# Designing a nanobody against a DUF3081 domain-containing protein from Shewanella colwelliana

Target sequence: METQIKFTKALLAYSRVTHCGEKTARGYQFNDVEVWADFDGYTCYMQSGGVTLTLLFHGKFLLEYDSRDKLKRFIRQLDKLAH

Starting nanobody, numbered sequentially along the chain: EVQLLESGGGLVQAGDSLRLSCAASGRTYSVLVMGWFRQAPGKEREFVAAIMTIFGPTYYADSVKGRFTISRDNAKNTVYLQMNSLKPEDTAIYYCAAGSTSDPEEWVNEDAYDYWGQGTQVTVSS

This is the structural model for those sequences.
């Protein structure tokens, strides 16, 4: 499941939310996906439906989720945003 | 769907500085890397510098390290190439390029870039 997330696709989705979304207190939101970065920009976050994707500047990522169904929905949202 | 507009080229003397600009418009959210290539008369086009649009890592060709600096203004979707200590061998048409790859090893290859500007001439006289 987690191996279906590609770093480049996640970055494209992140970019879509920052360009097309509305500003929030900590970042941007487009539909039910929120993205933000730490203050120096080396770590980026994407969150939707109880799933958090952490994108690290060296091309690594971390996932936090509590069910396979939530992760599947999150991956579909990444695919839509990156298209 | 992405348009790139270069500016800032010109004729300068050896040792001078020059700053190139490249403004991106259109579907700019699809751009993850922006770079500069150059082509001198009678030579193949070569990689100069690239910058990632997220996080901000930069890469430089060995021939320009320490003299050229690539930077980006996120609010303007614009990339700059500050060229210092210019030499006659820097004379070329400079092209701005944009692509959607996040792998720095690919940034030196023209195939990584889907969109190209028309180029701006830089001429360095001795």
């Amino acid at each position: 499941m987690e191996t279906q997330i590609k770093f480049t696709k996640a970055l494209l989705a992140y970019s879509r939310v920052t360009h097309c979304g509305e500003k929030t207190a900590r970042g941007y939101q487009f539909n039910d996906v929120e993205v933000w970065a730490d203050f120096d920009g080396y770590t980026c976050y994407m969150q939707s439906g109880g799933v958090t994707l952490t994108l690290l500047f060296h091309g690594k990522f971390l996932l936090e989720y509590d069910s396979r169904d939530k992760l599947k929905r999150f991956i579909r949202q990444l695919d839509k945003l990156a298209h | 769907e992405v348009q790139l507009l270069e500016s800032g080229g010109g004729l300068v003397q050896a040792g001078d500085s020059l700053r190139l600009s490249c403004a991106a418009s259109g579907r700019t959210y699809s751009v993850l890397v922006m770079g500069w290539f150059r082509q001198a008369p009678g030579k193949e086009r070569e990689f100069v510098a690239a910058i990632m649009t997220i996080f901000g890592p930069t890469y430089y060709a060995d021939s320009v390290k320490g003299r050229f600096t690539i930077s980006r203004d996120n609010a303007k979707n614009t990339v700059y190439l500050q060229m210092n200590s210019l030499k006659p061998e820097d004379t070329a048409i400079y092209y701005c390029a944009a692509g959607s790859t996040s792998d720095p090893e690919e940034w030196v290859n023209e195939d990584a870039y889907d969109y190209w500007g028309q180029g701006t001439q830089v001429t360095v006289s001795s």

All structures and binding effects here are computed, so however plausible they seem, they remain unmeasured predictions.

## Round 1

The binder's Ser30, in CDR1, only grazes target Leu12. What does leucine in its place do?

Prediction: The design is expected to be a stronger binder, and Leu30 is carried forward. It also only grazes Leu12, so the contacts do not explain the gain.

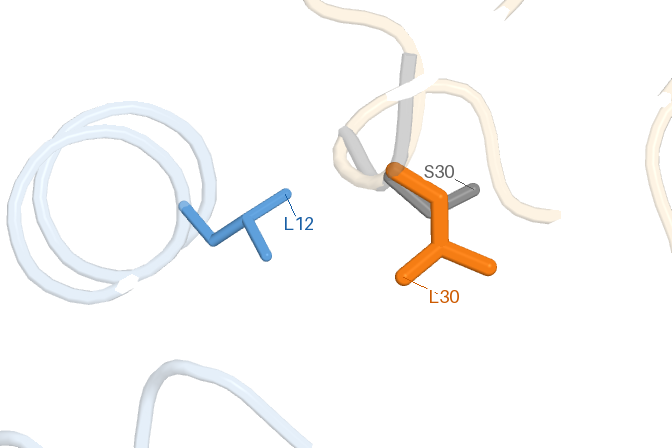
Leucine in place of Ser30 near target Leu12, with the old side chain gray, the new one orange and target residues blue. In every panel, a dashed line is a polar contact in that particular model; some don't hold up in repeat predictions, and the text doesn't count them.

## Round 2

In CDR2, Met52 brushes target Leu11, while Ile54 rests against Leu11 and Tyr14. How do tryptophan in place of Met52 and methionine in place of Ile54 fare?

Prediction: This is a large predicted loss. Trp52 reaches target Phe7 and Phe57, Met54 lies against Tyr14 and Ser15, and binder Pro57 meets target Tyr42. Both substituted positions give up Leu11, which may outweigh the added contacts.

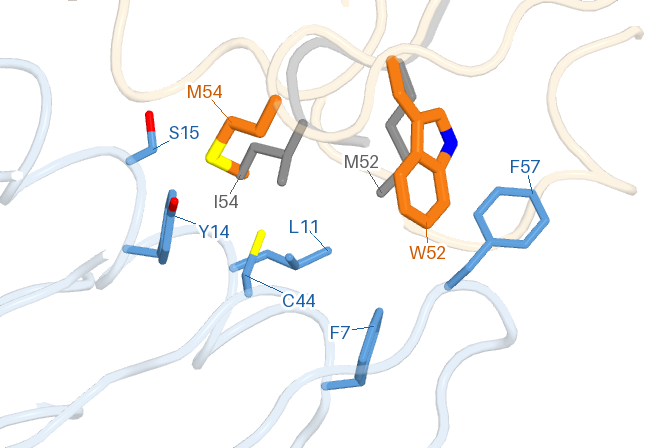
Tryptophan at 52 and methionine at 54, with target Phe7, Leu11, Tyr14 and Phe57.

## Round 3

Gly56 in CDR2 has no lasting target contact, and Ser100 in CDR3 skims target Thr8 and Leu12. What follows from proline in place of Gly56 and glutamine in place of Ser100?

Prediction: Predicted affinity increases, and both substitutions stay. Pro56 settles against target Gly41 and Tyr42, and Gln100 against Leu12. Binder Pro57 gains Tyr42, though binder Phe55 loses Thr43. A stiffer CDR2 and fuller packing could each contribute.

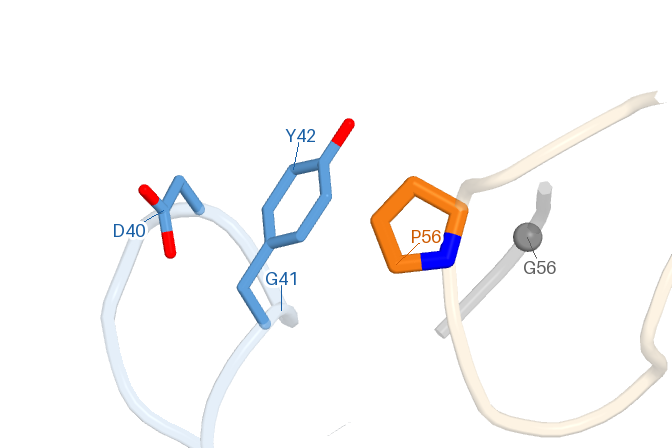
Proline in place of Gly56, with target Asp40, Gly41 and Tyr42.

## Round 4

Leu32 in CDR1 contacts target Leu11 and Leu12; Ser102 in CDR3 touches target Phe7 and hydrogen-bonds to Thr8. What about isoleucine in place of Leu32 and arginine in place of Ser102?

Prediction: The pair is inferior by the score to the best design so far. Ile32 keeps the same partners, while Arg102 lies against Phe7 and Leu11 without the hydrogen bond. A charge may suit that nonpolar surface poorly, though either substitution could be responsible.

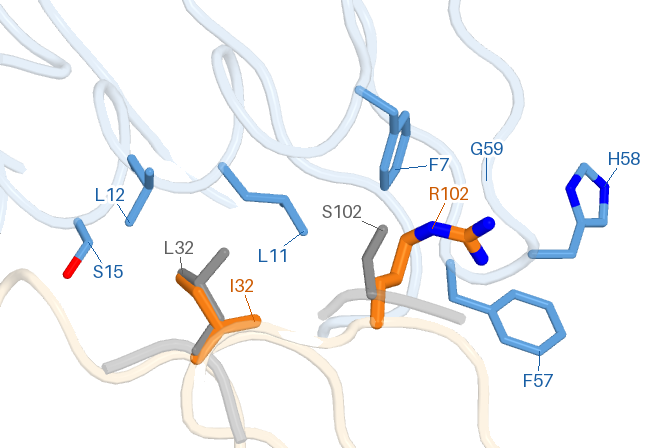
Isoleucine at 32 and arginine at 102, with target Phe7, Leu11 and Leu12.

## Round 5

Tyr29 in CDR1 lies against target Ser15, Arg16 and His19, its backbone hydrogen-bonded to Ser15. What happens with arginine in place of both Tyr29 and Ser102, the neighbor of target Phe7 and Thr8?

Prediction: A weaker binder is expected. Arg29 keeps the backbone bond and adds a hydrogen bond to the backbone of target His83, but brings positive charge close to Arg16. Repulsion is plausible, although Arg102, again beside Phe7 and Leu11, may also contribute.

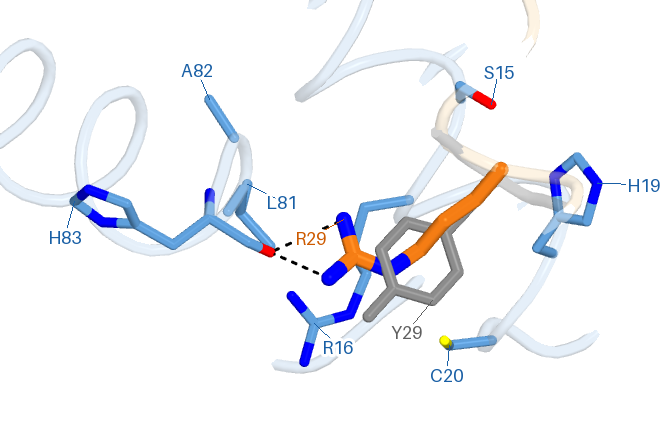
Arginine in place of Tyr29, with target Ser15, Arg16, His19 and His83.

## Round 6

Thr28 in CDR1 lightly touches target His19, and Ile54 sits against target Leu11 and Tyr14. How does the design respond to leucine in place of Thr28 and threonine in place of Ile54?

Prediction: Predicted affinity decreases sharply. Leu28 merely brushes Ser15 and His19. Thr54 keeps isoleucine's partners but offers them less nonpolar surface, which may account for part of the loss.

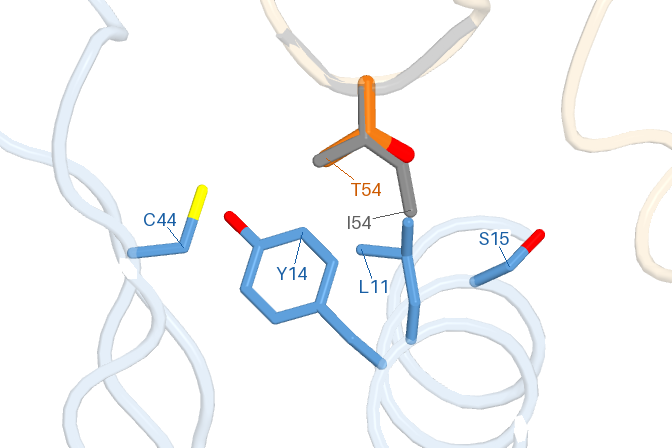
Threonine in place of Ile54, with target Leu11, Tyr14 and Ser15.

## Round 7

Tyr29 meets target Ser15, Arg16 and His19, and Leu32 meets target Leu11 and Leu12. What is the effect of histidine in place of Tyr29 and phenylalanine in place of Leu32?

Prediction: The predicted effect is strongly negative. His29 keeps tyrosine's contacts and adds a hydrogen bond to Arg16. Phe32 still touches both leucines, but binder Gln100 loses Leu12. The bulky ring may crowd this patch, though its effect is not isolated.

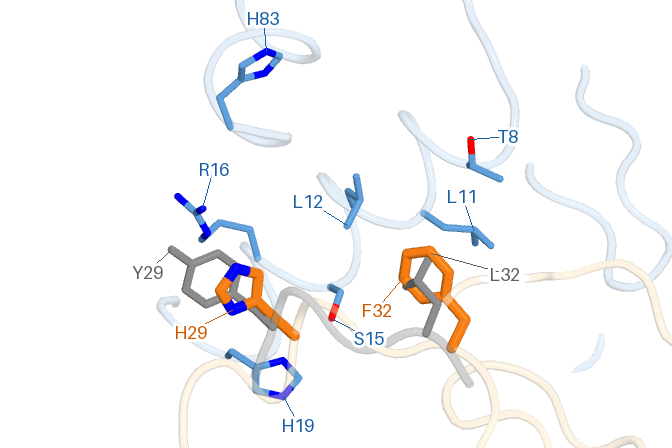
Histidine at 29 and phenylalanine at 32, with target Leu11, Leu12, Ser15, Arg16 and His19.

## Round 8

Glu106 in CDR3 makes no consistent contact with the target. What does arginine in its place do?

Prediction: Predicted affinity is about the same, so Glu106 stays. Arg106 finds no steady partner either, which probably explains why reversing the charge matters so little.

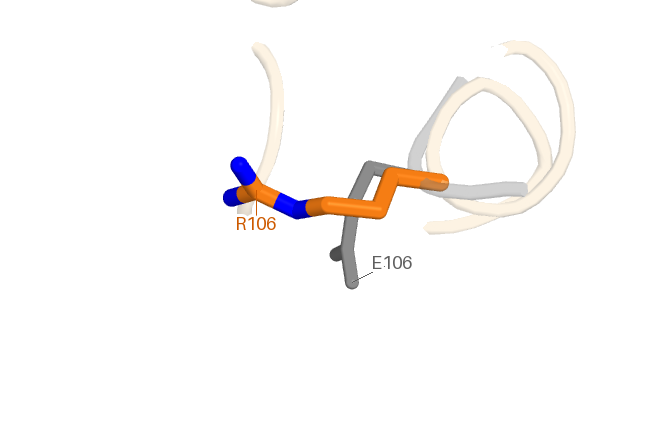
Arginine in place of Glu106, with no target residue near enough to draw.

## Round 9

Phe55 in CDR2 nestles among target Phe7, Leu11, Tyr42, Cys44, Leu55, Leu56 and Phe57, while Pro56 touches target Gly41 and Tyr42. How do serine in place of Phe55 and phenylalanine in place of Pro56 fare?

Prediction: The design is expected to be a much weaker binder. Ser55 only grazes Gly41 and Tyr42. Phe56 lies along Asp40, Gly41 and Tyr42, and binder Pro57 loses Tyr42. The hydrophobic pocket is apparently vacated, and a ring one position along does not refill it.

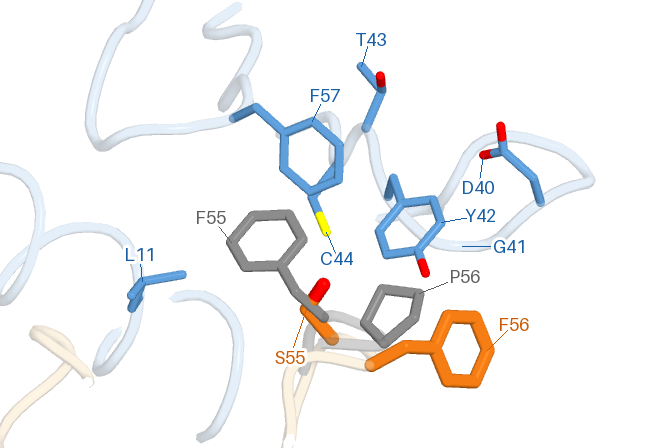
Serine at 55 and phenylalanine at 56, with target Leu11, Asp40, Gly41, Tyr42, Cys44 and Phe57.

## Round 10

Glu110 in CDR3 has no steady partner on the target. What follows from proline in its place?

Prediction: The design is roughly level by the score, and Glu110 remains. Pro110 also stays off the interface, and the loop seems to tolerate its rigidity.

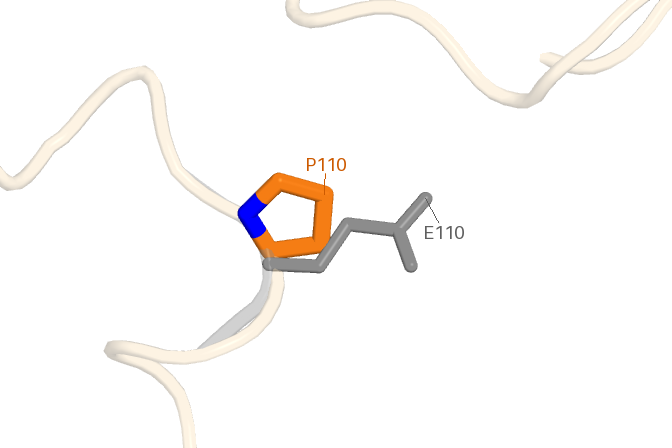
Proline in place of Glu110, with no target residue within drawing range.

## Round 11

Ile54 rests on target Leu11 and Tyr14. What does threonine in its place do alone?

Prediction: The result is a predicted loss. Thr54 touches the same residues, so its smaller, more polar side chain probably covers them less well. The larger loss in round 6 suggests that Leu28 carried a cost of its own.

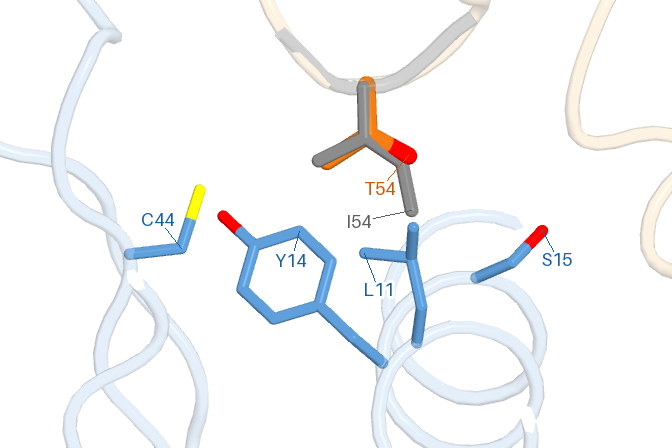
Threonine at 54, beside target Leu11, Tyr14 and Ser15.

## Round 12

Tyr29 contacts target Ser15, Arg16 and His19; Ser102 contacts target Phe7 and Thr8. What happens with aspartate in place of Tyr29 and threonine in place of Ser102?

Prediction: The pair is superior by the score and becomes the best design so far. Asp29 keeps the backbone bond to Ser15, touches His19 and forms a salt bridge with Arg16. Thr102 trades the Thr8 hydrogen bond for contact with Leu11, keeping Phe7. Charge pairing and nonpolar packing may both help, despite binder Arg27 now lying near the like-charged Arg16.

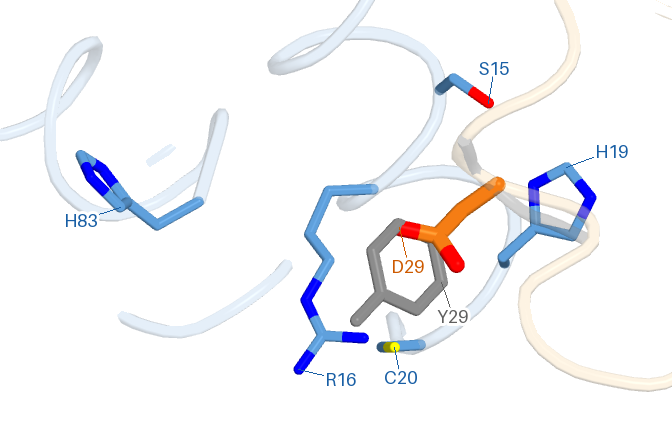
Aspartate in place of Tyr29, with target Ser15, Arg16 and His19.

## Round 13

Phe55 occupies the pocket that includes target Phe7, Leu11, Cys44 and Phe57. What about aspartate in its place?

Prediction: Predicted affinity decreases steeply. Asp55 touches target Gly41 and hydrogen-bonds to the Tyr42 backbone, while binder Thr102 loses Phe7. A short, charged side chain apparently cannot replace the ring's hydrophobic packing.

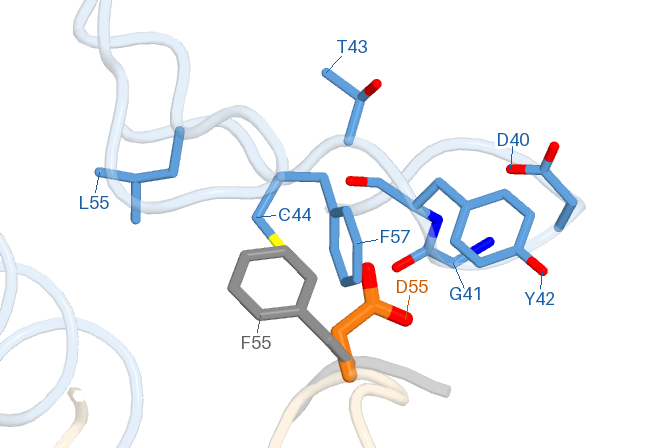
Aspartate in place of Phe55, with target Gly41, Tyr42, Cys44 and Phe57.

## Round 14

Leu30 skims target Leu12, and Phe55 fills the target's hydrophobic pocket. How does the design respond to valine in place of Leu30 and tyrosine in place of Phe55?

Prediction: The predicted effect is negative. Val30 still skims Leu12. Tyr55 keeps most pocket contacts and hydrogen-bonds to the backbone of target Leu55, but no longer packs against Leu55 or Leu56; binder Thr102 loses Leu11. The hydroxyl may fit awkwardly, or the cost may come from shortening position 30.

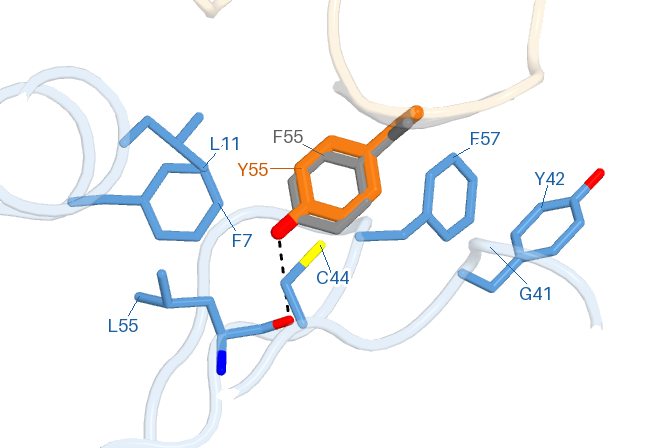
Tyrosine in place of Phe55, with target Phe7, Leu11, Tyr42, Cys44, Leu55 and Phe57.

## Round 15

Ile54 lies against target Leu11 and Tyr14. What is the effect of tyrosine in its place?

Prediction: Little change in affinity is expected, so Ile54 stays. Tyr54 keeps both partners, touches Ser15 and hydrogen-bonds to Ser15 and Thr18. Binder Thr102 gains a hydrogen bond to Thr8 but loses Leu11. The new bonds may simply replace bonds to water.

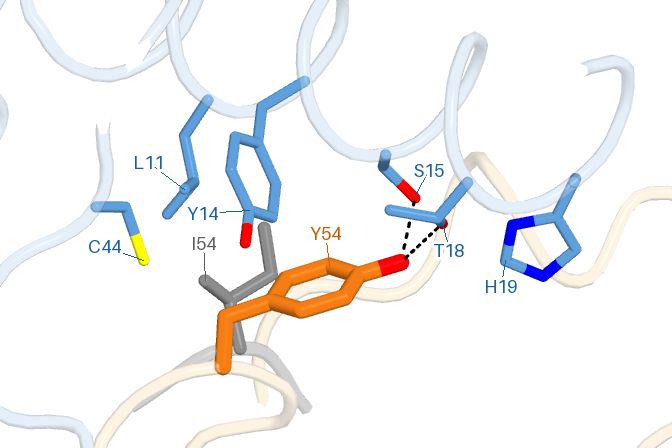
Tyrosine in place of Ile54, with target Leu11, Tyr14, Ser15 and Thr18.

## Round 16

Phe55 sits in the target's pocket, and Pro57 in CDR2 touches target Tyr42 and Phe57. What follows from glycine in place of Phe55 and isoleucine in place of Pro57?

Prediction: The pair is far inferior by the score. Gly55 only brushes target Gly41, Ile57 retains just Phe57, and binder Ile54 picks up Ser15. An empty pocket is the likeliest cause, in line with round 13, though a looser loop could add to it.

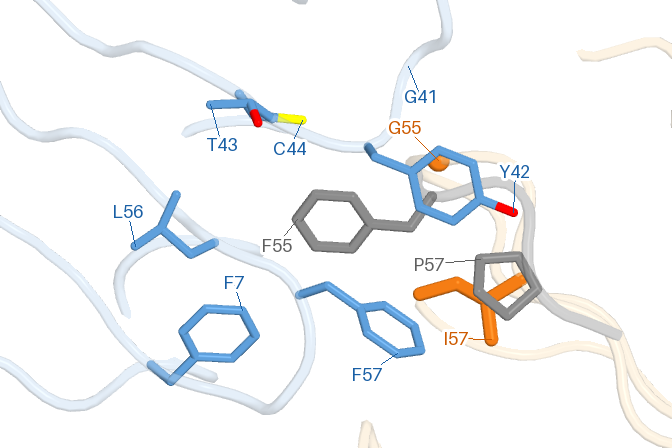
Glycine at 55 and isoleucine at 57, with target Phe7, Gly41, Tyr42 and Phe57.

## Round 17

Asp29 forms a salt bridge with target Arg16, touches His19 and bonds through its backbone to Ser15. What does leucine in its place do?

Prediction: The design is expected to be a weaker binder. Leu29 keeps the packing and backbone bond but loses the salt bridge, while binder Thr102 gains a hydrogen bond to Thr8. This suggests that aspartate's charge matters here.

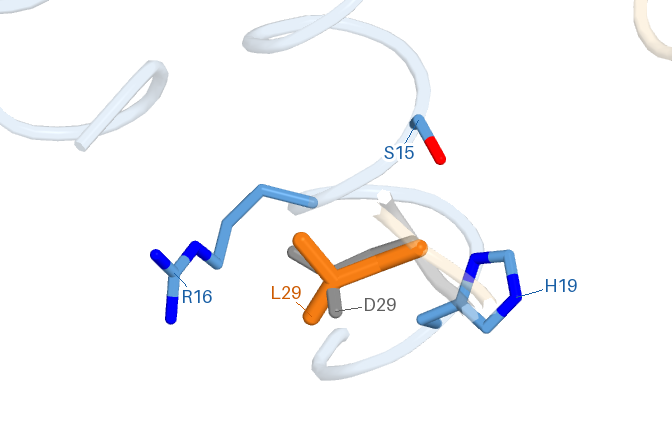
Leucine in place of Asp29, with target Ser15, Arg16 and His19.

## What the predictions favor

The best design overall comes from round 12 and carries Asp29, Leu30, Pro56, Gln100 and Thr102. It is far superior to the start by the score, and its interface is modelled with confidence.

Final sequence: EVQLLESGGGLVQAGDSLRLSCAASGRTDLVLVMGWFRQAPGKEREFVAAIMTIFPPTYYADSVKGRFTISRDNAKNTVYLQMNSLKPEDTAIYYCAAGQTTDPEEWVNEDAYDYWGQGTQVTVSS

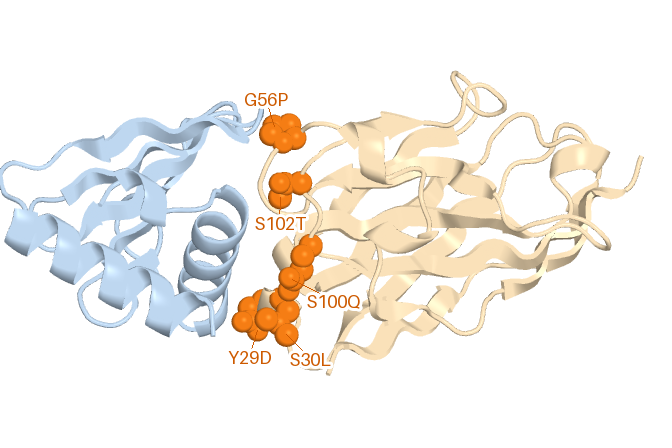
The final complex, with the target pale blue, the binder pale orange and the side chains that differ from the start as orange spheres.

The predictions favor phenylalanine at binder position 55, filling the pocket between the target's Phe7 and Leu11 helix and its Cys44 and Leu55 strands. Beside it, position 54 suits a substantial side chain that keeps contact with target Leu11 and Tyr14, such as isoleucine or tyrosine. Prolines at 56 and 57 rest against target Tyr42.

Along the target helix, the favored design has an acidic residue at 29 facing Arg16, with Leu32, Gln100 and Thr102 covering the nonpolar surface of Phe7, Leu11 and Leu12. Leucine is preferred to serine at 30, for unclear reasons.

The predictions argue against small or charged residues at 55 and threonine at 54. Arginine at 29 or 102 and bulkier rings at 32 or 52 also look unfavorable, though they were tried only in pairs of substitutions. Extra hydrogen bonds are no guarantee of a predicted gain, and the substitutions tried at 106 and 110, off the interface, make little difference.